User: The target is GrxC, a glutaredoxin-related protein from an uncultured Caudovirales phage.

Target sequence: MIEVYGKDGCNYCTLAQKLLDEKKISYDYIKLGVDITSEEFKEKFPGQKTVPVIVAHGMKVGGYTELVDYIEETSGGYGEQQL

Starting nanobody, numbered sequentially: QVQLVESGGGSVQAGGSLRLSCAASGNTSKVSNLGWFRQAPGKEREGVAALWLGDGGSYYADSVKGRFTVSLDNAKNTVYLQMNSLKPEDTALYYCAALEFSRDKDSNRNHLTFYWGQGTQVTVSA

This is the structural model for those sequences.
Amino acid sequence: MIEVYGKDGCNYCTLAQKLLDEKKISYDYIKLGVDITSEEFKEKFPGQKTVPVIVAHGMKVGGYTELVDYIEETSGGYGEQQL
Amino acid sequence: QVQLVESGGGSVQAGGSLRLSCAASGNTSKVSNLGWFRQAPGKEREGVAALWLGDGGSYYADSVKGRFTVSLDNAKNTVYLQMNSLKPEDTALYYCAALEFSRDKDSNRNHLTFYWGQGTQVTVSA
């Protein structure tokens, strides 16, 4: 499951959602102040100053730029399994 | 290159506990996430728990919250998964995973690499 943490009025949060929608990749959008308090967000992501924050299958990918790289490398999955 | 070796899997009855270990070796300086995935027969691989090494945050899947604890021994480069109150639904092949970010200076882009262990089987009997 891909999770996008964001807020209203956040351009990169909108771009992240549009990118995932365009690629037909499922995600949950977690809105600060609605789905999670600011205090809860700061506890979950210590030192995080910006949104969006993308967590893919439990791995913290980063923000929008890192999401672009993640999708290009993995198509929204786990990457190639190395056995 | 990063190598991951899991251990600690086995069989246990429901309500029991197991502790999985994953030793990471090689060049781990750019690893940003260490954690655990699992795959049950006929199901997709799912994230279970992870540590986010840059800021100290962590992740737990809803199905394991309060029962599983992920931790890291920095001196040994070993991540652990303590699994308590095990249920038959926890039966799966458990994989250690590492996510590495590296900066490609020529393109000014990040390169992501997932490293996987071979997996360790956990079986929970009713």

Expert: All structures and binding effects here are predictions from modelled interfaces, not measurements.

User: The first variant is D55W+G57Q+T113L. In the binder's CDR2, D55 rests on target P46 and G57 grazes K44 and P46, while T113 in CDR3 has no steady contact. How does binding shift, if at all?

Expert: Predicted binding shifts far downward, with no reliable bound arrangement. The larger CDR2 side chains may crowd the target's loop around P46, but no single swap can be blamed. The start remains the working design.

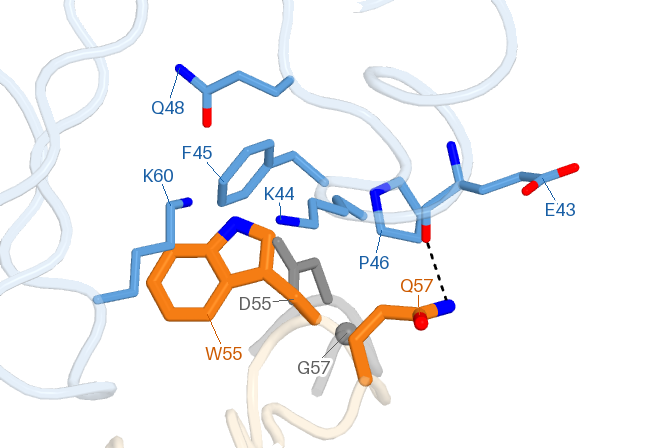
D55W and G57Q near target K44, F45 and P46, with old side chains gray, new ones orange and target residues blue. In every panel, a dashed line is a polar contact in that particular model; only those that persist from model to model count as bonds in the text.

User: D55N+L99V+R109I changes binder D55 again, plus two CDR3 residues: L99, which brushes target M59 and K60, and R109, which forms a salt bridge with E72. Might it bind more poorly?

Expert: Yes, much poorer binding is expected, and the complex cannot be modelled with confidence. Isoleucine can neither pair with a charge nor donate a side-chain hydrogen bond, so it may suit that acidic patch badly, though the other swaps could contribute.

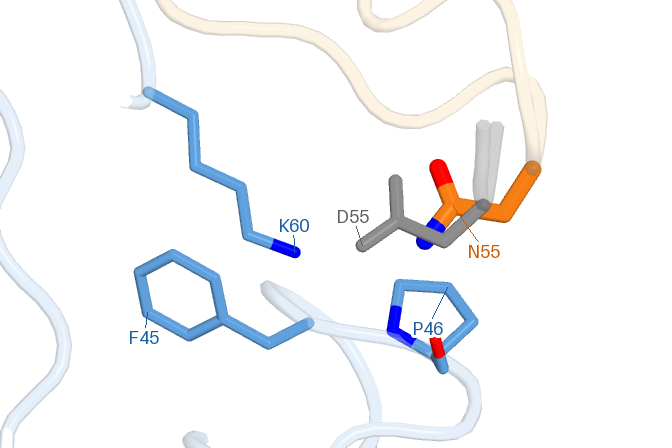
D55N beside target F45, P46 and K60.

User: R109H+L112Y+Y115R lies wholly in CDR3. Binder R109 pairs with target E72, L112 lies against D69, Y70 and E73, and Y115 has no stable partner. True or false: this favors binding.

Expert: True, in the prediction, and it becomes the working design. H109 hydrogen-bonds to target D69 and E73, while Y112 packs against V61 and Y70 and bonds to the V61 backbone. R115 makes no steady contact. Binder L99 settles onto target M59, although binder F101 loses V61 and E66. The new hydrogen bonds plausibly outweigh the lost salt bridge, but the swaps share the credit.

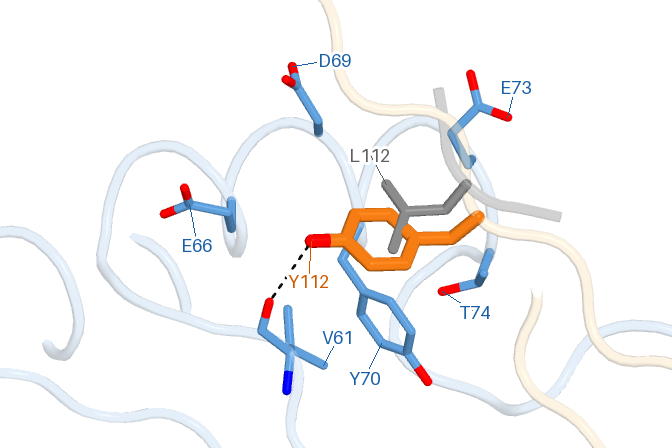
L112Y among target V61, D69, Y70 and E73.

User: In CDR2, binder W52 touches target K44, F45, V55 and K60 and hydrogen-bonds to the G58 backbone. Does W52F damage the interface?

Expert: No, it likely benefits binding, and it joins the working design. F52 keeps F45 and K60 but gives up the rest, and binder A50 now reaches target M59. Perhaps the smaller ring lets the neighboring surface sit closer, which would make fit matter more here than the hydrogen bond.

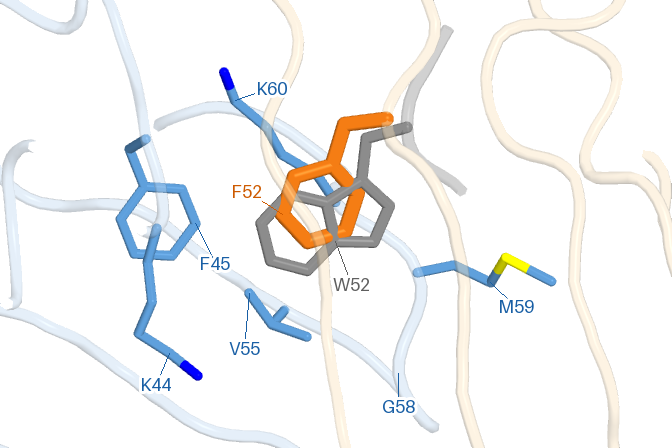
W52F with target K44, F45, G58, M59 and K60.

User: Binder Y59 in CDR2 leans on target G58, H109 bonds to D69 and E73, and R115 has no lasting contact. Which way does binding move with Y59S+H109R+R115Y?

Expert: Predicted binding stays about level, so the working design stands. S59 adds a hydrogen bond to the target's G58 backbone, and R109 forms salt bridges with D69 and E72. The binder's framework residue R45 loses its backbone bond to target Y78. Gains and losses may cancel.

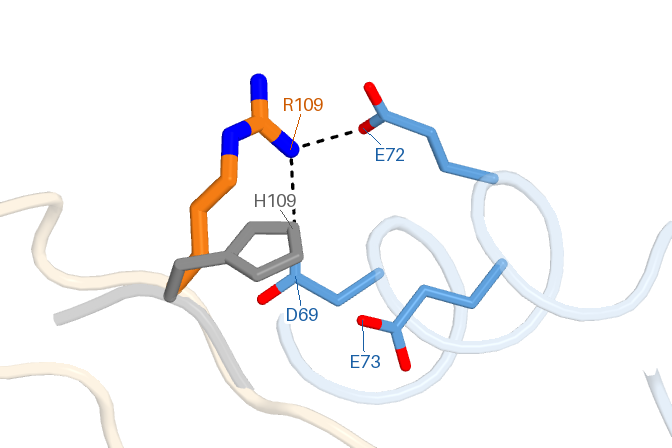
H109R facing target D69, E72 and E73.

User: Binder G57 skims target E43, K44 and P46, Y59 rests on G58, and F114 in CDR3 nestles against M59, Y70 and Y78. Might G57R+Y59F+F114W be expected to bind less well?

Expert: Yes, far less well by prediction, with no dependable docking position. Tryptophan could overfill the hydrophobic site that phenylalanine occupies, or arginine could disturb CDR2. This variant cannot separate those possibilities.

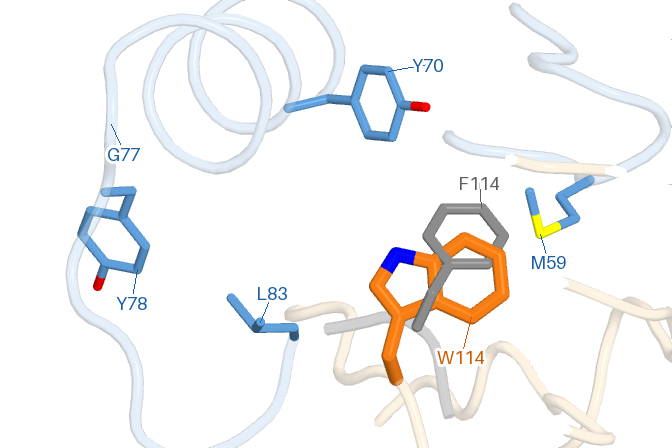
F114W beside target M59, Y70 and Y78.

User: In CDR2, binder S58 only brushes target K44. Y112 packs on V61 and Y70 and hydrogen-bonds with V61 and E73, while R115 has no steady partner. True or false: S58T+Y112R+R115H improves on the working design.

Expert: False; it is predicted to disfavor binding strongly, leaving no trustworthy model of the complex. A flexible, charged arginine is probably a poor substitute for a ring lying on valine and tyrosine, though its effect is not isolated.

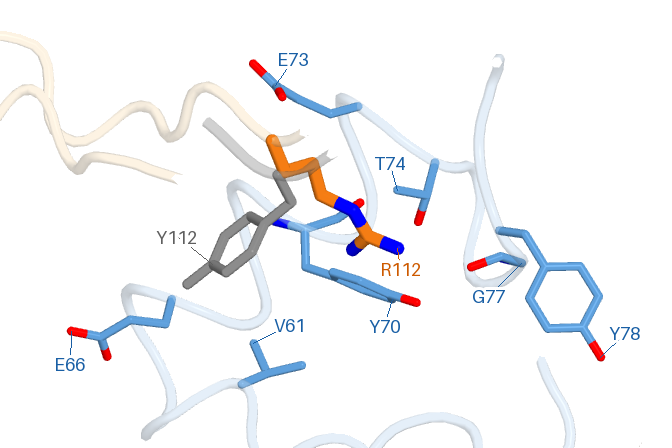
Y112R near target V61, E66, Y70 and E73.

User: Binder Y59 contacts target G58, and neither F101 nor R115 in CDR3 holds a steady contact. Does Y59S+F101T+R115Y harm the interface?

Expert: No, binding likely benefits, and this is the new working design, with residue 115 back to its original tyrosine. S59 bonds to the target's G58 backbone and binder F52 gains target M59, although binder R45, N110 and Y112 each lose a hydrogen bond. Y59S and R115Y also appear in the variant that comes out level, so the difference points to keeping H109, adding T101, or both. T101 has no steady target contact, so the contacts do not explain any benefit from it.

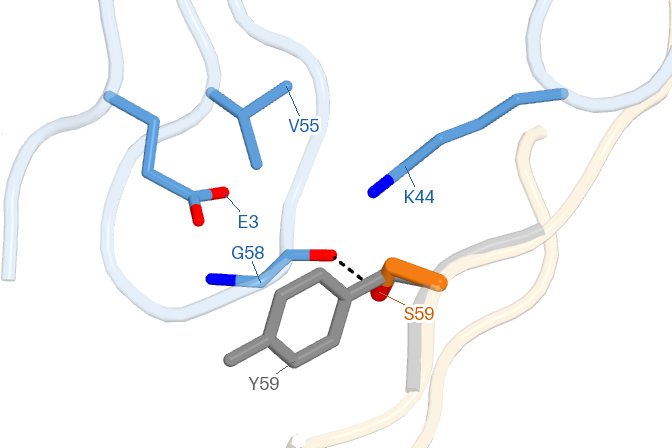
Y59S near target K44, V55 and G58.

User: Binder G57 makes only glancing contact with target E43, K44 and P46. How does binding shift with G57R alone?

Expert: It shifts sharply downward in the prediction, and no convincing complex emerges. This swap could by itself account for the result with G57R+Y59F+F114W. Glycine may permit a backbone turn that other residues strain, or there may be no room for a side chain.

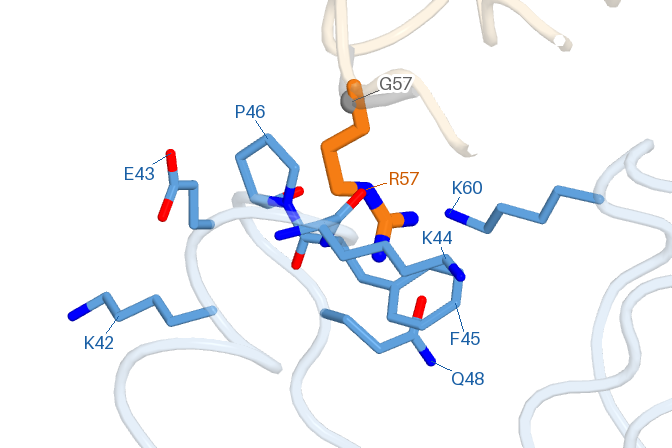
G57R beside target E43, K44, F45 and P46.

User: In CDR3, binder R103 forms a salt bridge with target E66, N110 touches D69 and bonds to it through its own backbone, and Y112 covers V61, D69 and Y70. Might R103Q+N110I+Y112S weaken binding?

Expert: Yes, much weaker binding is expected, and the binder's placement becomes uncertain. The variant removes a positive charge, puts a greasy side chain beside an aspartate and strips out an aromatic ring. Any of these could loosen the hold on the target's acidic helix.

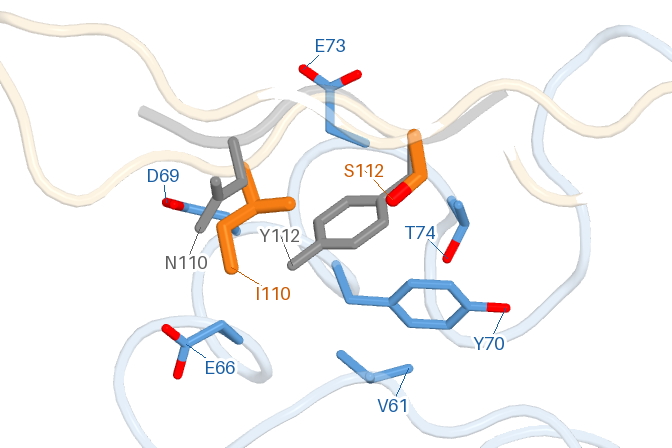
Y112S and N110I near target V61, D69, Y70 and E73.

User: Binder S58 has just a slight contact with target K44. True or false: S58G favors binding.

Expert: False; predicted binding is essentially unaffected, and S58 stays. Binder G58 makes a backbone-to-backbone hydrogen bond with target K44, and binder N110 regains a bond to D69, without a net benefit. The serine side chain seems dispensable.

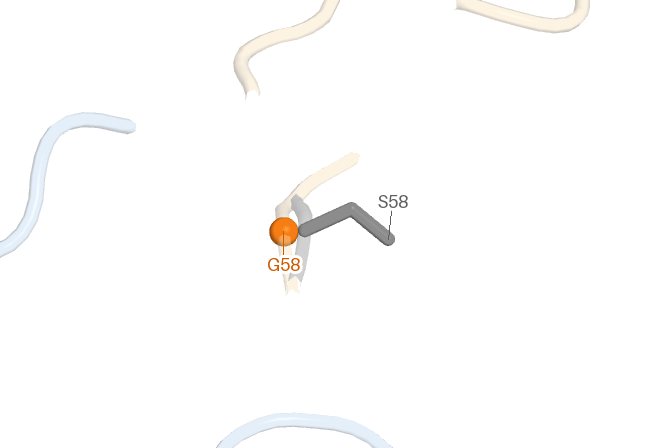
The binder's S58G swap, with no target residue close enough to be drawn.

User: Binder F52 sits against target F45, M59 and K60, G57 skirts E43, K44 and P46, and Y112 lies on V61, D69 and Y70. Does F52L+G57F+Y112R damage the interface?

Expert: Yes, binding likely suffers severely, and no credible bound structure results. Two contacting rings vanish while the sensitive glycine gains a bulky side chain. The glycine swap might be enough, so this says little about the other two.

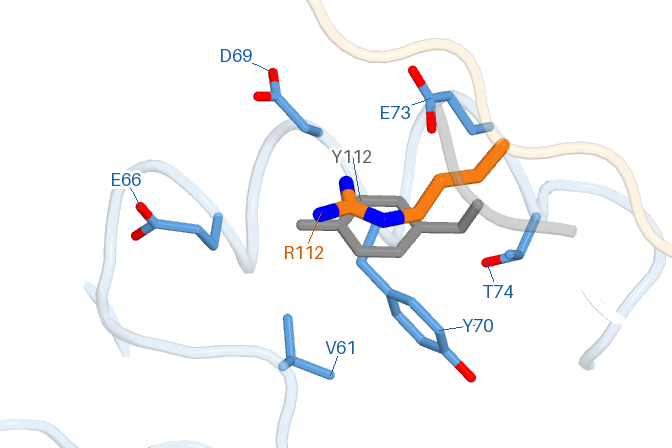
Y112R among target V61, D69, Y70 and E73.

User: Binder D55 now lies only at the fringe of target P46 and G47. Does binding shift with D55M?

Expert: It hardly shifts in the prediction, and D55 stays. Methionine packs against target G47 and Q48, but that peripheral contact apparently adds little. The aspartate's charge therefore seems unnecessary, which suggests that losing it is not what undermines the variants containing D55W or D55N.

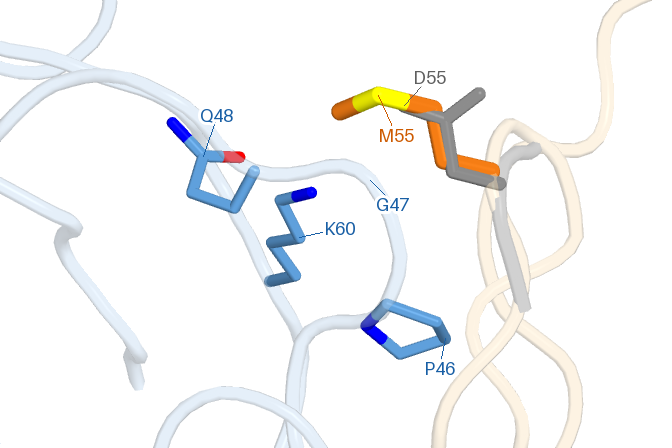
D55M beside target P46, G47 and Q48.

User: Binder F52 touches target F45, M59 and K60, H109 bonds to D69 and E73, and Y112 packs on V61, D69 and Y70. Might F52Y+H109R+Y112F bind more poorly?

Expert: Yes, poorer binding is expected, though a bound complex still forms in the model. Y52 adds a bond to the target's G58 backbone, but binder A50 loses target M59, as it also lacks that contact alongside W52. R109 trades the histidine's bonds for a salt bridge with E72, and F112 keeps its packing and adds E66. The looser seating on M59 or the loss of histidine may be responsible, but neither is isolated.

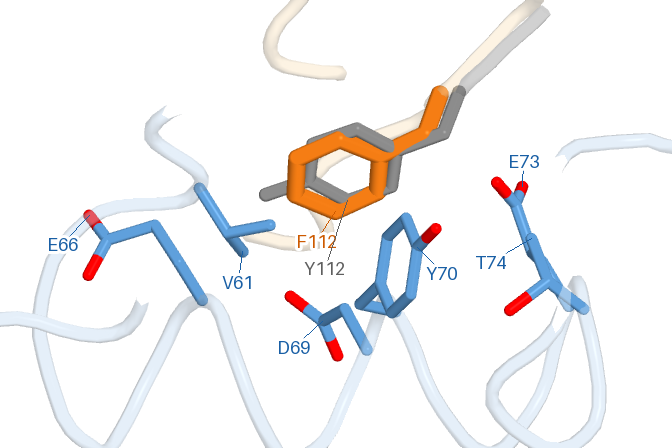
Y112F among target V61, E66, D69, Y70 and E73.

User: Binder F52 and F114 both touch target M59, with F52 also on F45 and K60 and F114 on Y70 and Y78. G57 grazes the region around K44. True or false: F52L+G57T+F114M favors binding.

Expert: False; predicted binding is far worse, with no reliable docking position. Leucine and methionine are hydrophobic but may not replace flat rings against aromatic partners. Once again, losing binder G57 could be sufficient.

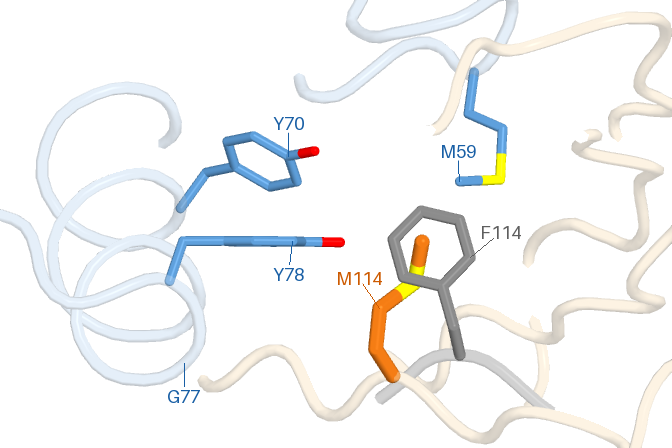
F114M beside target M59, Y70 and Y78.

User: Binder L34 in CDR1 brushes target M59, G56 in CDR2 skims K44 and P46, and N110 holds D69 through packing and a backbone bond. Does L34I+G56R+N110H hurt the interface?

Expert: Yes, binding likely suffers greatly, and the modelled binder moves to a different position. I34 and R56 make no steady contact, and H110 only grazes target E73. Losing the D69 contact or a CDR2 glycine could explain the move.

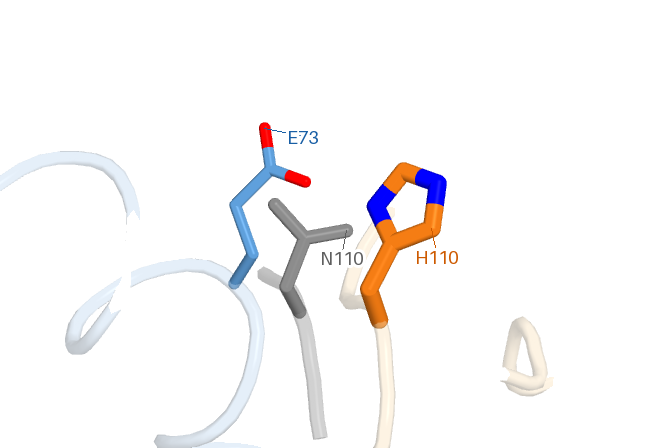
N110H near target E73.

User: Which design is best overall, and what does this target want from a binder?

Expert: The best is the working design, W52F+Y59S+F101T+R109H+L112Y relative to the start. It has a confidently modelled interface and far better predicted binding.

Final sequence: QVQLVESGGGSVQAGGSLRLSCAASGNTSKVSNLGWFRQAPGKEREGVAALFLGDGGSSYADSVKGRFTVSLDNAKNTVYLQMNSLKPEDTALYYCAALETSRDKDSNHNHYTFYWGQGTQVTVSA

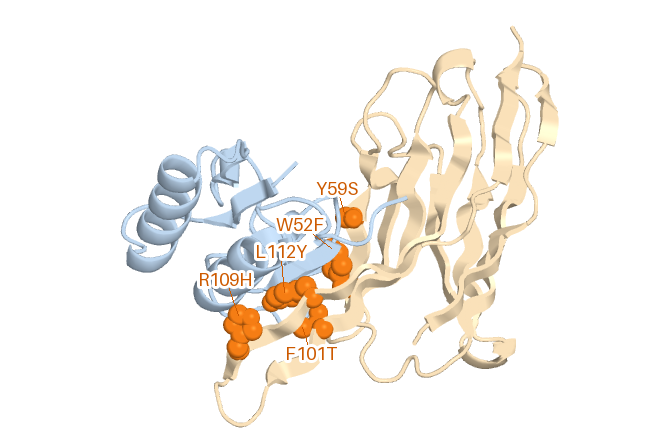
The final complex, with the target pale blue, the binder pale orange and side chains that differ from the start as orange spheres.

The predictions favor hydrophobic cover over target M59 and nearby F45, Y70 and Y78. Binder A50, F52, L99 and F114 supply it, along with framework F37 and W116. At binder position 52, phenylalanine is preferred to tryptophan. Small polar residues meet the exposed target backbone, with binder N33 bonding to K60 and S59 to G58.

Along the target's acidic helix, the predictions favor positive or hydrogen-bonding side chains: binder R103 for E66, H109 for D69 and E73, N110 for D69, and H111 for E73. Beside them, an aromatic ring at binder 112 covers target V61 and Y70. Much of this evidence comes from combined swaps or from contacts never varied.

The clearest thing to avoid is replacing binder G57, since every variant that does so fares far worse in the predictions. Variants that remove the ring at 112, replace F114 or put isoleucine at 109 or 110 also fare badly, though always alongside other swaps. Extra edge contacts from binder M55 or G58 are tolerated but bring no predicted gain.